Interviewer: The target is a DUF1937 family protein from Pseudomonas: MHPIIYVAGPYRAPDRAAIARNIESAGRLGAYVCTLGWFPIIPHMNTAHMEQDLPKLDDEFWLRGTMALMERCDAVVLAPGWHRSAGTQAEIARADELRLPIYRAADLVPRAETFIQWRKAMEARRA

The starting minibinder is: MLSEEDLESEEFQEAFEALFEEYYPVIRKASLEVDPEGELTEEQIDKVVDIFSSETGVGRYPKDESPEEARLNAKLFVEAYLKDLEEEQ

Folding the sequences together gives this model.
Amino acid sequence: MHPIIYVAGPYRAPDRAAIARNIESAGRLGAYVCTLGWFPIIPHMNTAHMEQDLPKLDDEFWLRGTMALMERCDAVVLAPGWHRSAGTQAEIARADELRLPIYRAADLVPRAETFIQWRKAMEARRA
Amino acid sequence: MLSEEDLESEEFQEAFEALFEEYYPVIRKASLEVDPEGELTEEQIDKVVDIFSSETGVGRYPKDESPEEARLNAKLFVEAYLKDLEEEQ
């Protein structure tokens, strides 16, 4: 079974080209973690284009929805630019509350097999 | 059927070594950031543990684990790193 990893990072930008680059960046990170054996949740791709088509839904709606997705994940990885993103800072704060592992860069994410093996070992020690 | 103790001792060691191999360069980088000479006081070792834990979240398993327990788990890897350095001298 694949562990699930939430891709957190910037989405909002001044123009459509910059938003598209943020979505592409998150997607490349998601593809990378797949090569490590994780299954990614990439909210950037999940809600891509919906916000422009549903302008009456506010930022709080989208943030709460993505937080609900994160609650079902085993870990979080941060996309480039996370320092400058208020939304990503909120995601980090929530991941801390959930005590999820937060990998602050792609190269810090372990192979899925290693993550699962370690998780099982730690759970066995507490049992 | 293996007992819970048998699984913990064998599987824990294997899991620890696998993750340690992946994280050795991360711990080394944190250690050198704290002290470029690599000679760490007890206070500096605590800083390395904090950096390593925050960068990787390795000490946060299982989810219900307290912050103190999570930090102690991360500390195991830093201690193994320091012992490895002593053996290389």
């Amino acid at each position: 079974m694949h562990p699930i990893i939430y891709v957190a990072g910037p989405y909002r930008a001044p123009d459509r080209a910059a938003i598209a680059r943020n979505i592409e960046s998150a997607g490349r990170l998601g593809a990378y973690v797949c090569t490590l054996g994780w299954f990614p949740i990439i909210p950037h791709m999940n809600t891509a284009h919906m916000e422009q088509d549903l302008p009456k839904l506010d930022d709080e709606f989208w943030l709460r929805g993505t937080m609900a997705l994160m609650e079902r994940c085993d870990a979080v990885v941060l996309a480039p630019g996370w320092h400058r993103s208020a939304g990503t800072q909120a995601e980090i704060a929530r991941a801390d509350e959930l005590r999820l592992p937060i990998y602050r860069a792609a190269d810090l994410v372990p192979r899925a097999e290693t993550f699962i093996q370690w998780r099982k070992a730690m759970e066995a020690r507490r049992a | 059927m293996l007992s819970e103790e048998d699984l913990e001792s064998e599987e824990f060691q294997e899991a620890f070594e696998a993750l340690f191999e992946e994280y050795y360069p991360v711990i080394r980088k944190a250690s050198l950031e704290v002290d470029p000479e690599g000679e760490l006081t007890e206070e500096q070792i605590d800083k390395v543990v904090d950096i390593f834990s925050s960068e990787t979240g390795v000490g946060r398993y299982p989810k219900d684990e307290s912050p103190e327990e999570a930090r102690l788990n991360a500390k195991l890897f830093v201690e193994a790193y320091l012992k490895d350095l002593e053996e290389e001298q």

All structures and binding outcomes here come from computation, not measurement. What does L19→N do in the binder's second helix?

Designer: It is predicted to be severely damaging. L19 rests against target T114 and W118, whereas the asparagine design has no reliable placement on the target. A polar amide probably makes a poor substitute for leucine beside the tryptophan ring.

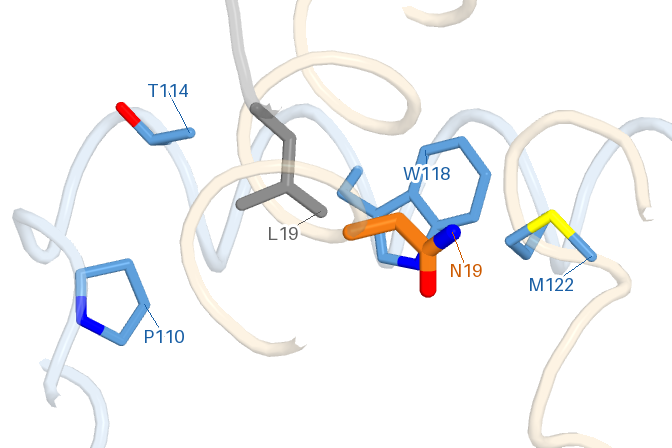
L19→N is overlaid on the earlier pose near target T114 and W118, with the old side chain gray, the new orange and target residues blue. Each close-up shows one of several predicted models, with close polar atoms joined by dashes; the description keeps to bonds found in a majority of the models.

Interviewer: What about Y61→L/P62→S, in the binder's loop after helix 3?

Designer: By the score, it is far inferior to the template, our best design so far. Y61 lies against target P101, F115, W118 and M122 and hydrogen-bonds to Y103, while binder P62 meets target E123 and R126. The new binding geometry is uncertain, and either mutation could be responsible.

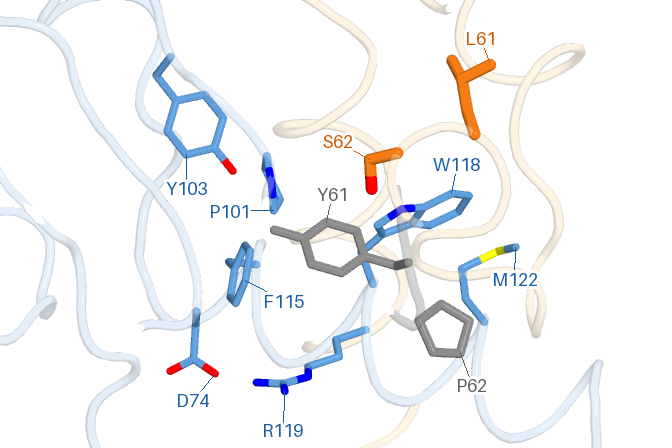
Y61→L/P62→S is overlaid on the earlier pose near target P101, F115 and W118.

Interviewer: And E22→R, in helix 2?

Designer: That is predicted to destabilize the complex greatly. E22 fits against target P110, R111 and T114, hydrogen-bonding to T114 and the R111 backbone. Arginine yields no dependable pose, plausibly because it is longer, positive and unable to accept those bonds.

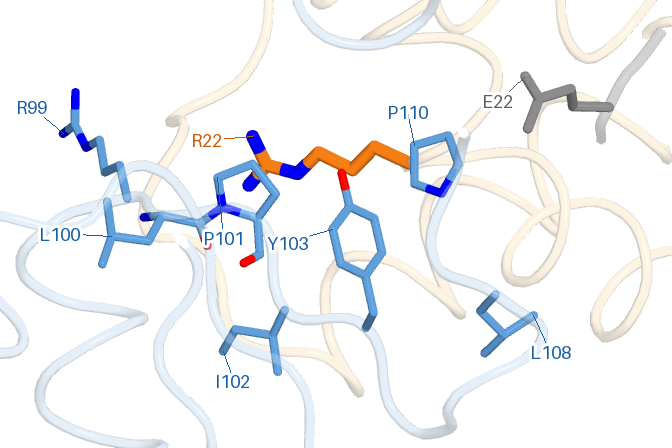
E22→R is overlaid on the earlier pose near target L108 and P110.

Interviewer: How does the loop mutation V58→F fare?

Designer: It is far inferior by the score. The V58 backbone hydrogen-bonds to target W118. A bulky ring may disturb that close approach, though the model cannot place this design well enough to tell.

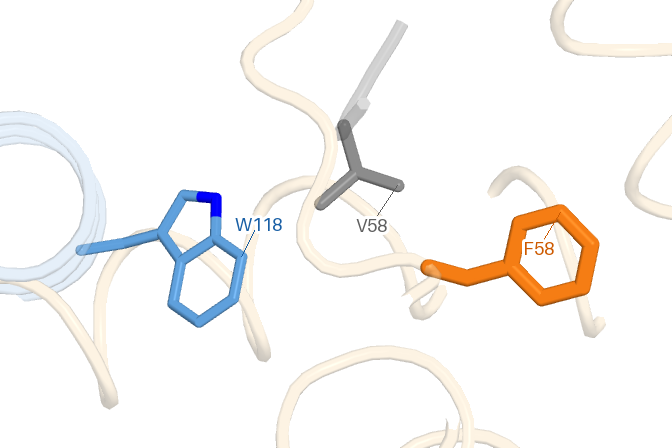
V58→F is overlaid on the earlier pose beside target W118.

Interviewer: What happens with R60→E, in the same loop?

Designer: It is predicted to be tolerated, with little change, so the template stays. R60 forms a salt bridge with target D96, hydrogen-bonds to the L100 backbone and leans on L100 and P101. Glutamate gives these up and sits near the like-charged D96. The contacts don't explain why this costs so little.

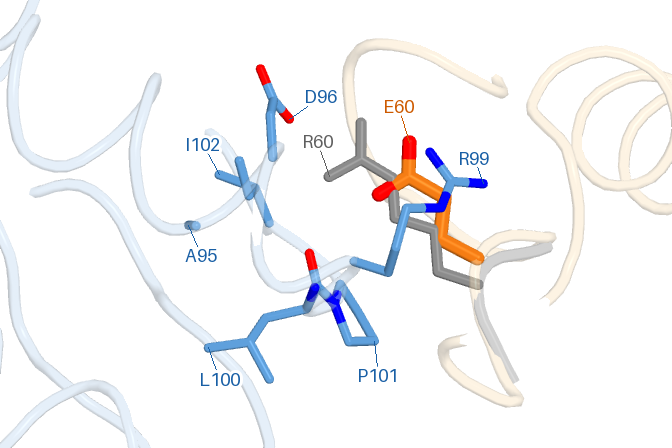
R60→E is shown with target D96, L100 and P101.

Interviewer: And S54→Y/R60→Y, in helix 3 and the loop?

Designer: Together they are predicted to be highly damaging. The template has the R60 contacts and a hydrogen bond from the S54 backbone to target R104; this design has no convincing pose. Since R60 can be replaced, crowding at 54 is plausible, but neither tyrosine is tested alone.

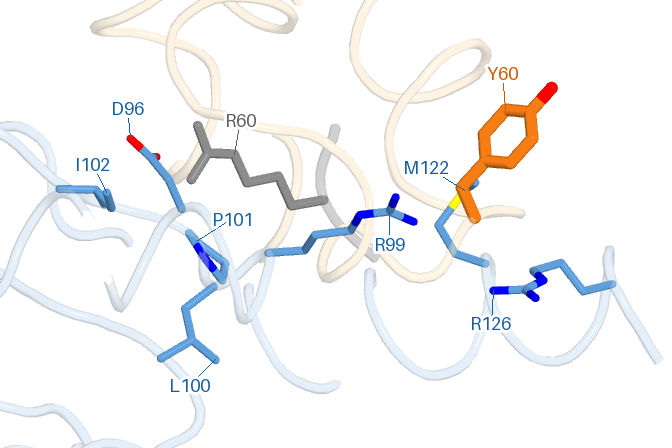
R60→Y is overlaid on the earlier pose near target D96, L100 and P101.

Interviewer: What about L19→F/V26→M, both in helix 2?

Designer: The pair is predicted to destabilize the complex sharply. L19 contacts target T114 and W118, and binder V26 contacts target L108. Both replacements are hydrophobic but larger, and no clear binding mode emerges, so this helix face may have little spare room.

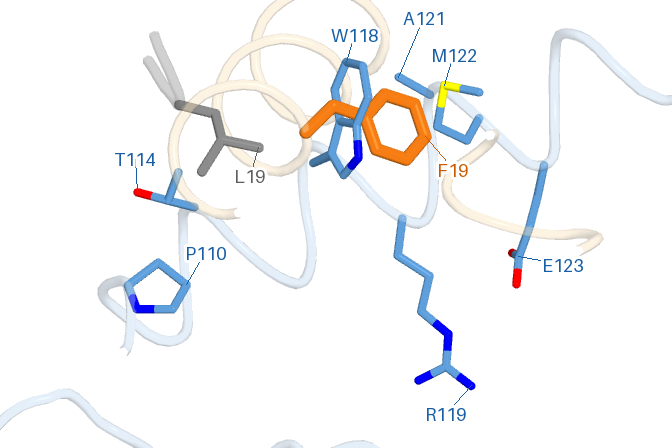
L19→F is overlaid on the earlier pose near target T114 and W118.

Interviewer: How does K63→E do in the loop?

Designer: It is about level by the score and is not carried forward. K63 touches target L100 and hydrogen-bonds to the C73 backbone. Glutamate instead lies against target R126, near the negative E123. Some contacts elsewhere also disappear, including binder F12 with target R125, so this arrangement seems adaptable.

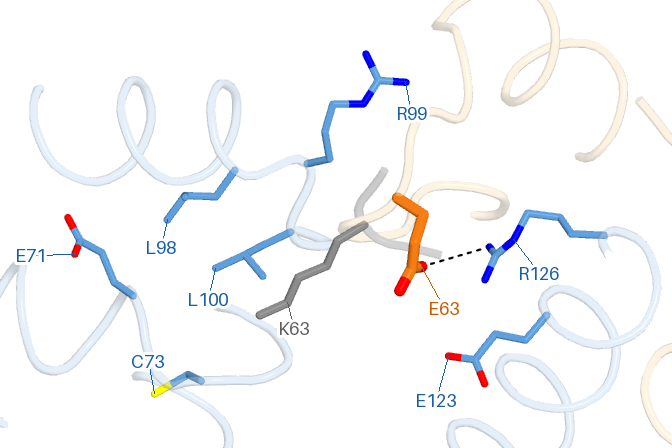
K63→E is shown with target C73, L100, E123 and R126.

Interviewer: And E8→L/S54→A, in helices 1 and 3?

Designer: This design is superior by the score and becomes the template. E8 only grazes target A124 and R125, and leucine makes no lasting contact. A54 keeps the backbone hydrogen bond to target R104, while binder Y23 and Y61 lose their packing against target P110 and W118, respectively. The contacts don't account for the gain, although both new residues generally favor helices.

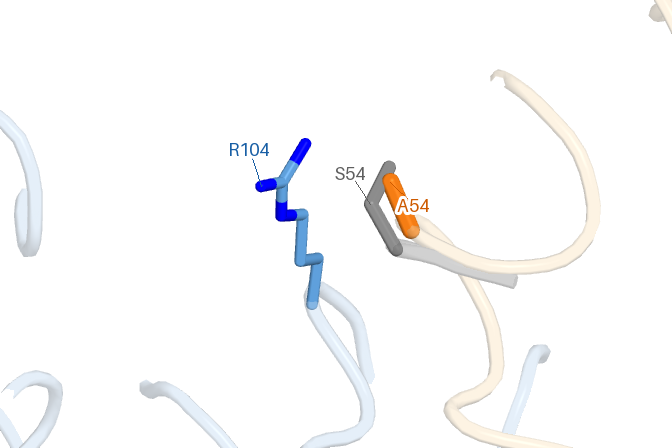
S54→A is shown beside target R104.

Interviewer: What does E55→F/V58→F do, in helix 3 and the loop?

Designer: It is predicted to be very damaging. E55 shares a backbone hydrogen bond with target R104 and touches L108, and binder V58 now rests on target W118. The design cannot be placed reliably. Given its earlier result, V58→F may be enough to explain this.

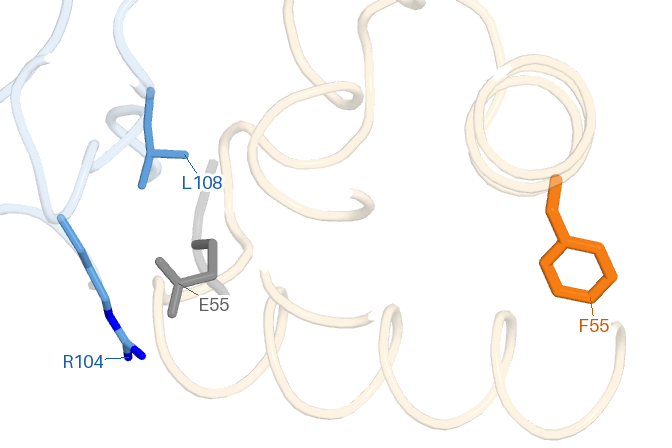
E55→F is overlaid on the earlier pose near target R104 and L108.

Interviewer: What about Y61→I in the loop?

Designer: It is predicted to stabilize the complex and joins the template. Before the mutation, Y61 lies along target R119, M122 and E123, with a backbone hydrogen bond to R99. Isoleucine nestles against target P101, F115, W118 and R119, and its backbone bonds to W118. A compact, branched side chain seems to fit this largely hydrophobic patch better. Binder F12 and Y23 also gain contacts with target M122 and P110, respectively.

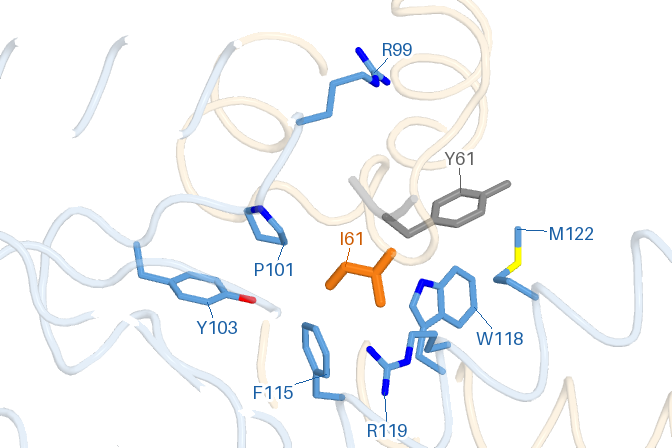
Y61→I is shown with target P101, F115, W118 and R119.

Interviewer: And L8→E, restoring the starting residue in helix 1?

Designer: The result is far inferior by the score. L8 merely brushes target A124, yet glutamate leaves no trustworthy pose. Leucine therefore matters in this template, perhaps through the binder's own fold, since direct contacts offer no explanation.

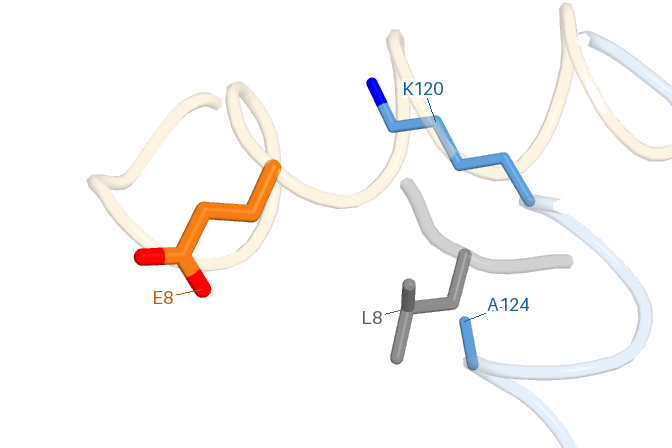
L8→E is overlaid on the earlier pose near target K120 and A124.

Interviewer: How does the loop mutation P62→S fare alone?

Designer: It is predicted to destabilize the complex substantially. Proline sits against target M122 and E123, while serine only skims R99 and E123. Binder F12 loses target M122 and R125, and new contacts elsewhere apparently don't compensate. Proline's rigid ring may hold the loop in shape. This could also explain Y61→L/P62→S, leaving leucine's effect unresolved.

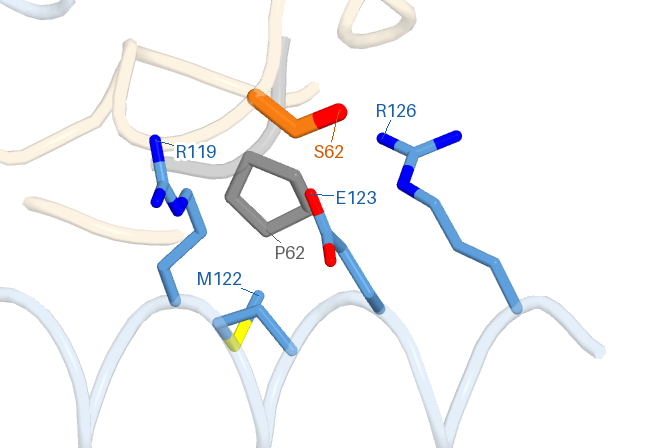
P62→S is shown with target M122 and E123.

Interviewer: And I61→M, next door?

Designer: Methionine is inferior by the score. It loses isoleucine's contacts with target P101, F115, W118 and R119 and hardly reaches M122. Hydrophobicity alone seems insufficient: isoleucine's shape apparently suits the site better than a flexible chain or a large ring.

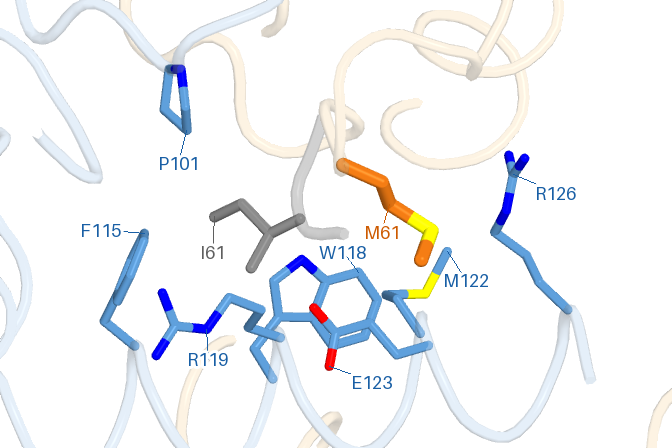
I61→M is shown with target P101, F115, W118 and M122.

Interviewer: What about E11→W/A15→Y, in helix 2?

Designer: That combination is predicted to be strongly damaging. E11 scarcely meets target A121, but binder A15 tucks against target Q117 and W118. With both rings added, the pose is unresolved. Tyrosine may not fit in alanine's space, though the tryptophan could contribute.

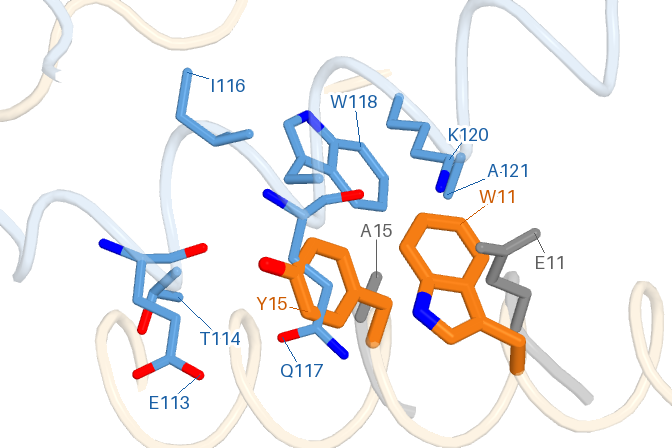
E11→W/A15→Y is overlaid on the earlier pose near target Q117, W118 and A121.

Interviewer: What does Y23→F do in that helix?

Designer: It is predicted to be advantageous and is kept. Y23 contacts target P110 and hydrogen-bonds to the L108 backbone. Phenylalanine retains only the P110 contact, while the binder's T56 backbone gains a hydrogen bond to target Y103. The ring seems to be what counts, and removing the hydroxyl may let the binder settle differently.

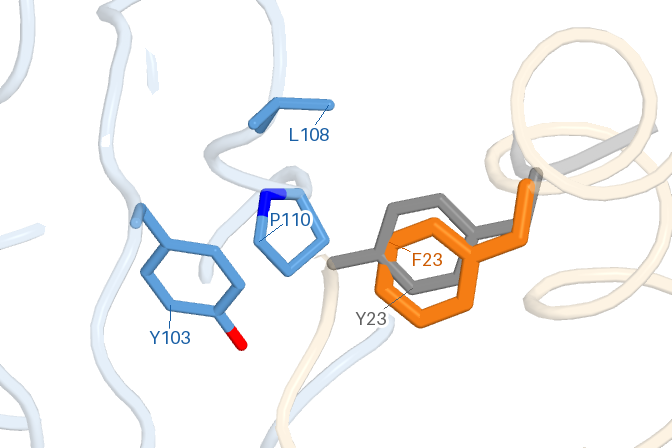
Y23→F is shown with target Y103, L108 and P110.

Interviewer: And E55→L/E65→W, in helix 3 and the loop?

Designer: By the score, this design is far inferior. E55 now lightly touches target I102, Y103 and L108, while binder E65 forms a salt bridge with target R126. No credible pose remains. Losing that charge pair may matter, but the mutations' effects cannot be separated.

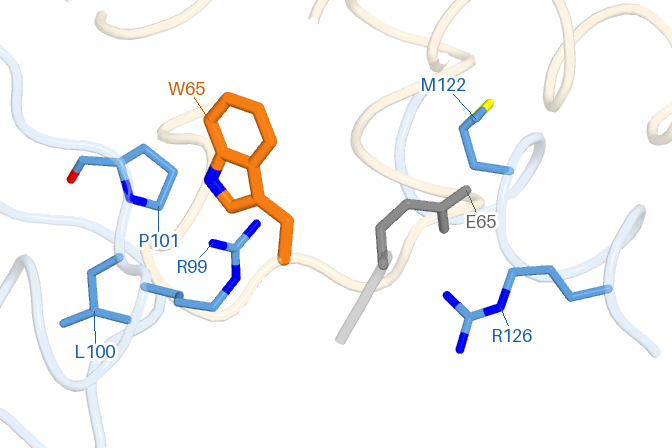
E65→W is overlaid on the earlier pose near target R99 and R126.

Interviewer: Which design ranks highest overall?

Designer: E8→L/Y23→F/S54→A/Y61→I, which is far superior to the start by the score and has a confidently predicted interface: MLSEEDLLSEEFQEAFEALFEEFYPVIRKASLEVDPEGELTEEQIDKVVDIFSAETGVGRIPKDESPEEARLNAKLFVEAYLKDLEEEQ

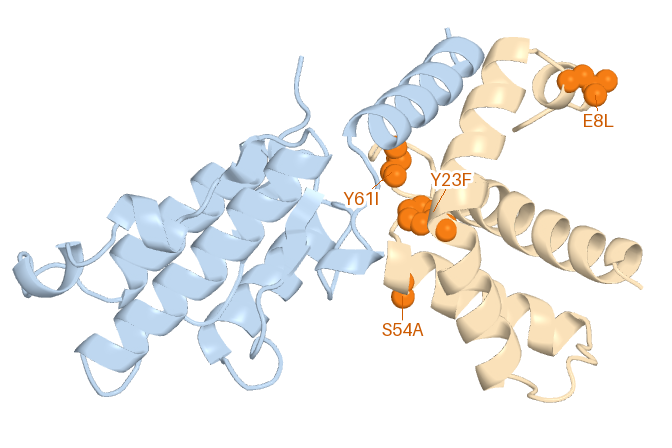
The whole complex shows the target in pale blue and the binder in pale orange, with E8→L/Y23→F/S54→A/Y61→I as orange spheres.

Interviewer: What does this target want from a binder?

Designer: The predictions favor closely fitted hydrophobic side chains around target W118, supplied by binder F12, A15, F16, L19, I61 and F77. Isoleucine is the best residue tried at binder position 61, with proline beside it at 62. They also favor binder E22 for hydrogen bonds to target R111 and T114, binder F23 against target P110, and leucine at binder position 8 despite its minimal contact. Binder A54 and T56 bond through their backbones, while the acidic D6, D64 and E65 pair with target R125 or R126.

Binder positions 60 and 63 each tolerate glutamate in the starting design. The predictions argue against asparagine at 19, arginine at 22, phenylalanine at 58, methionine at 61 and serine at 62. Extra bulk at 15, 19 or 54 also looks unfavorable, though that evidence comes only from paired mutations.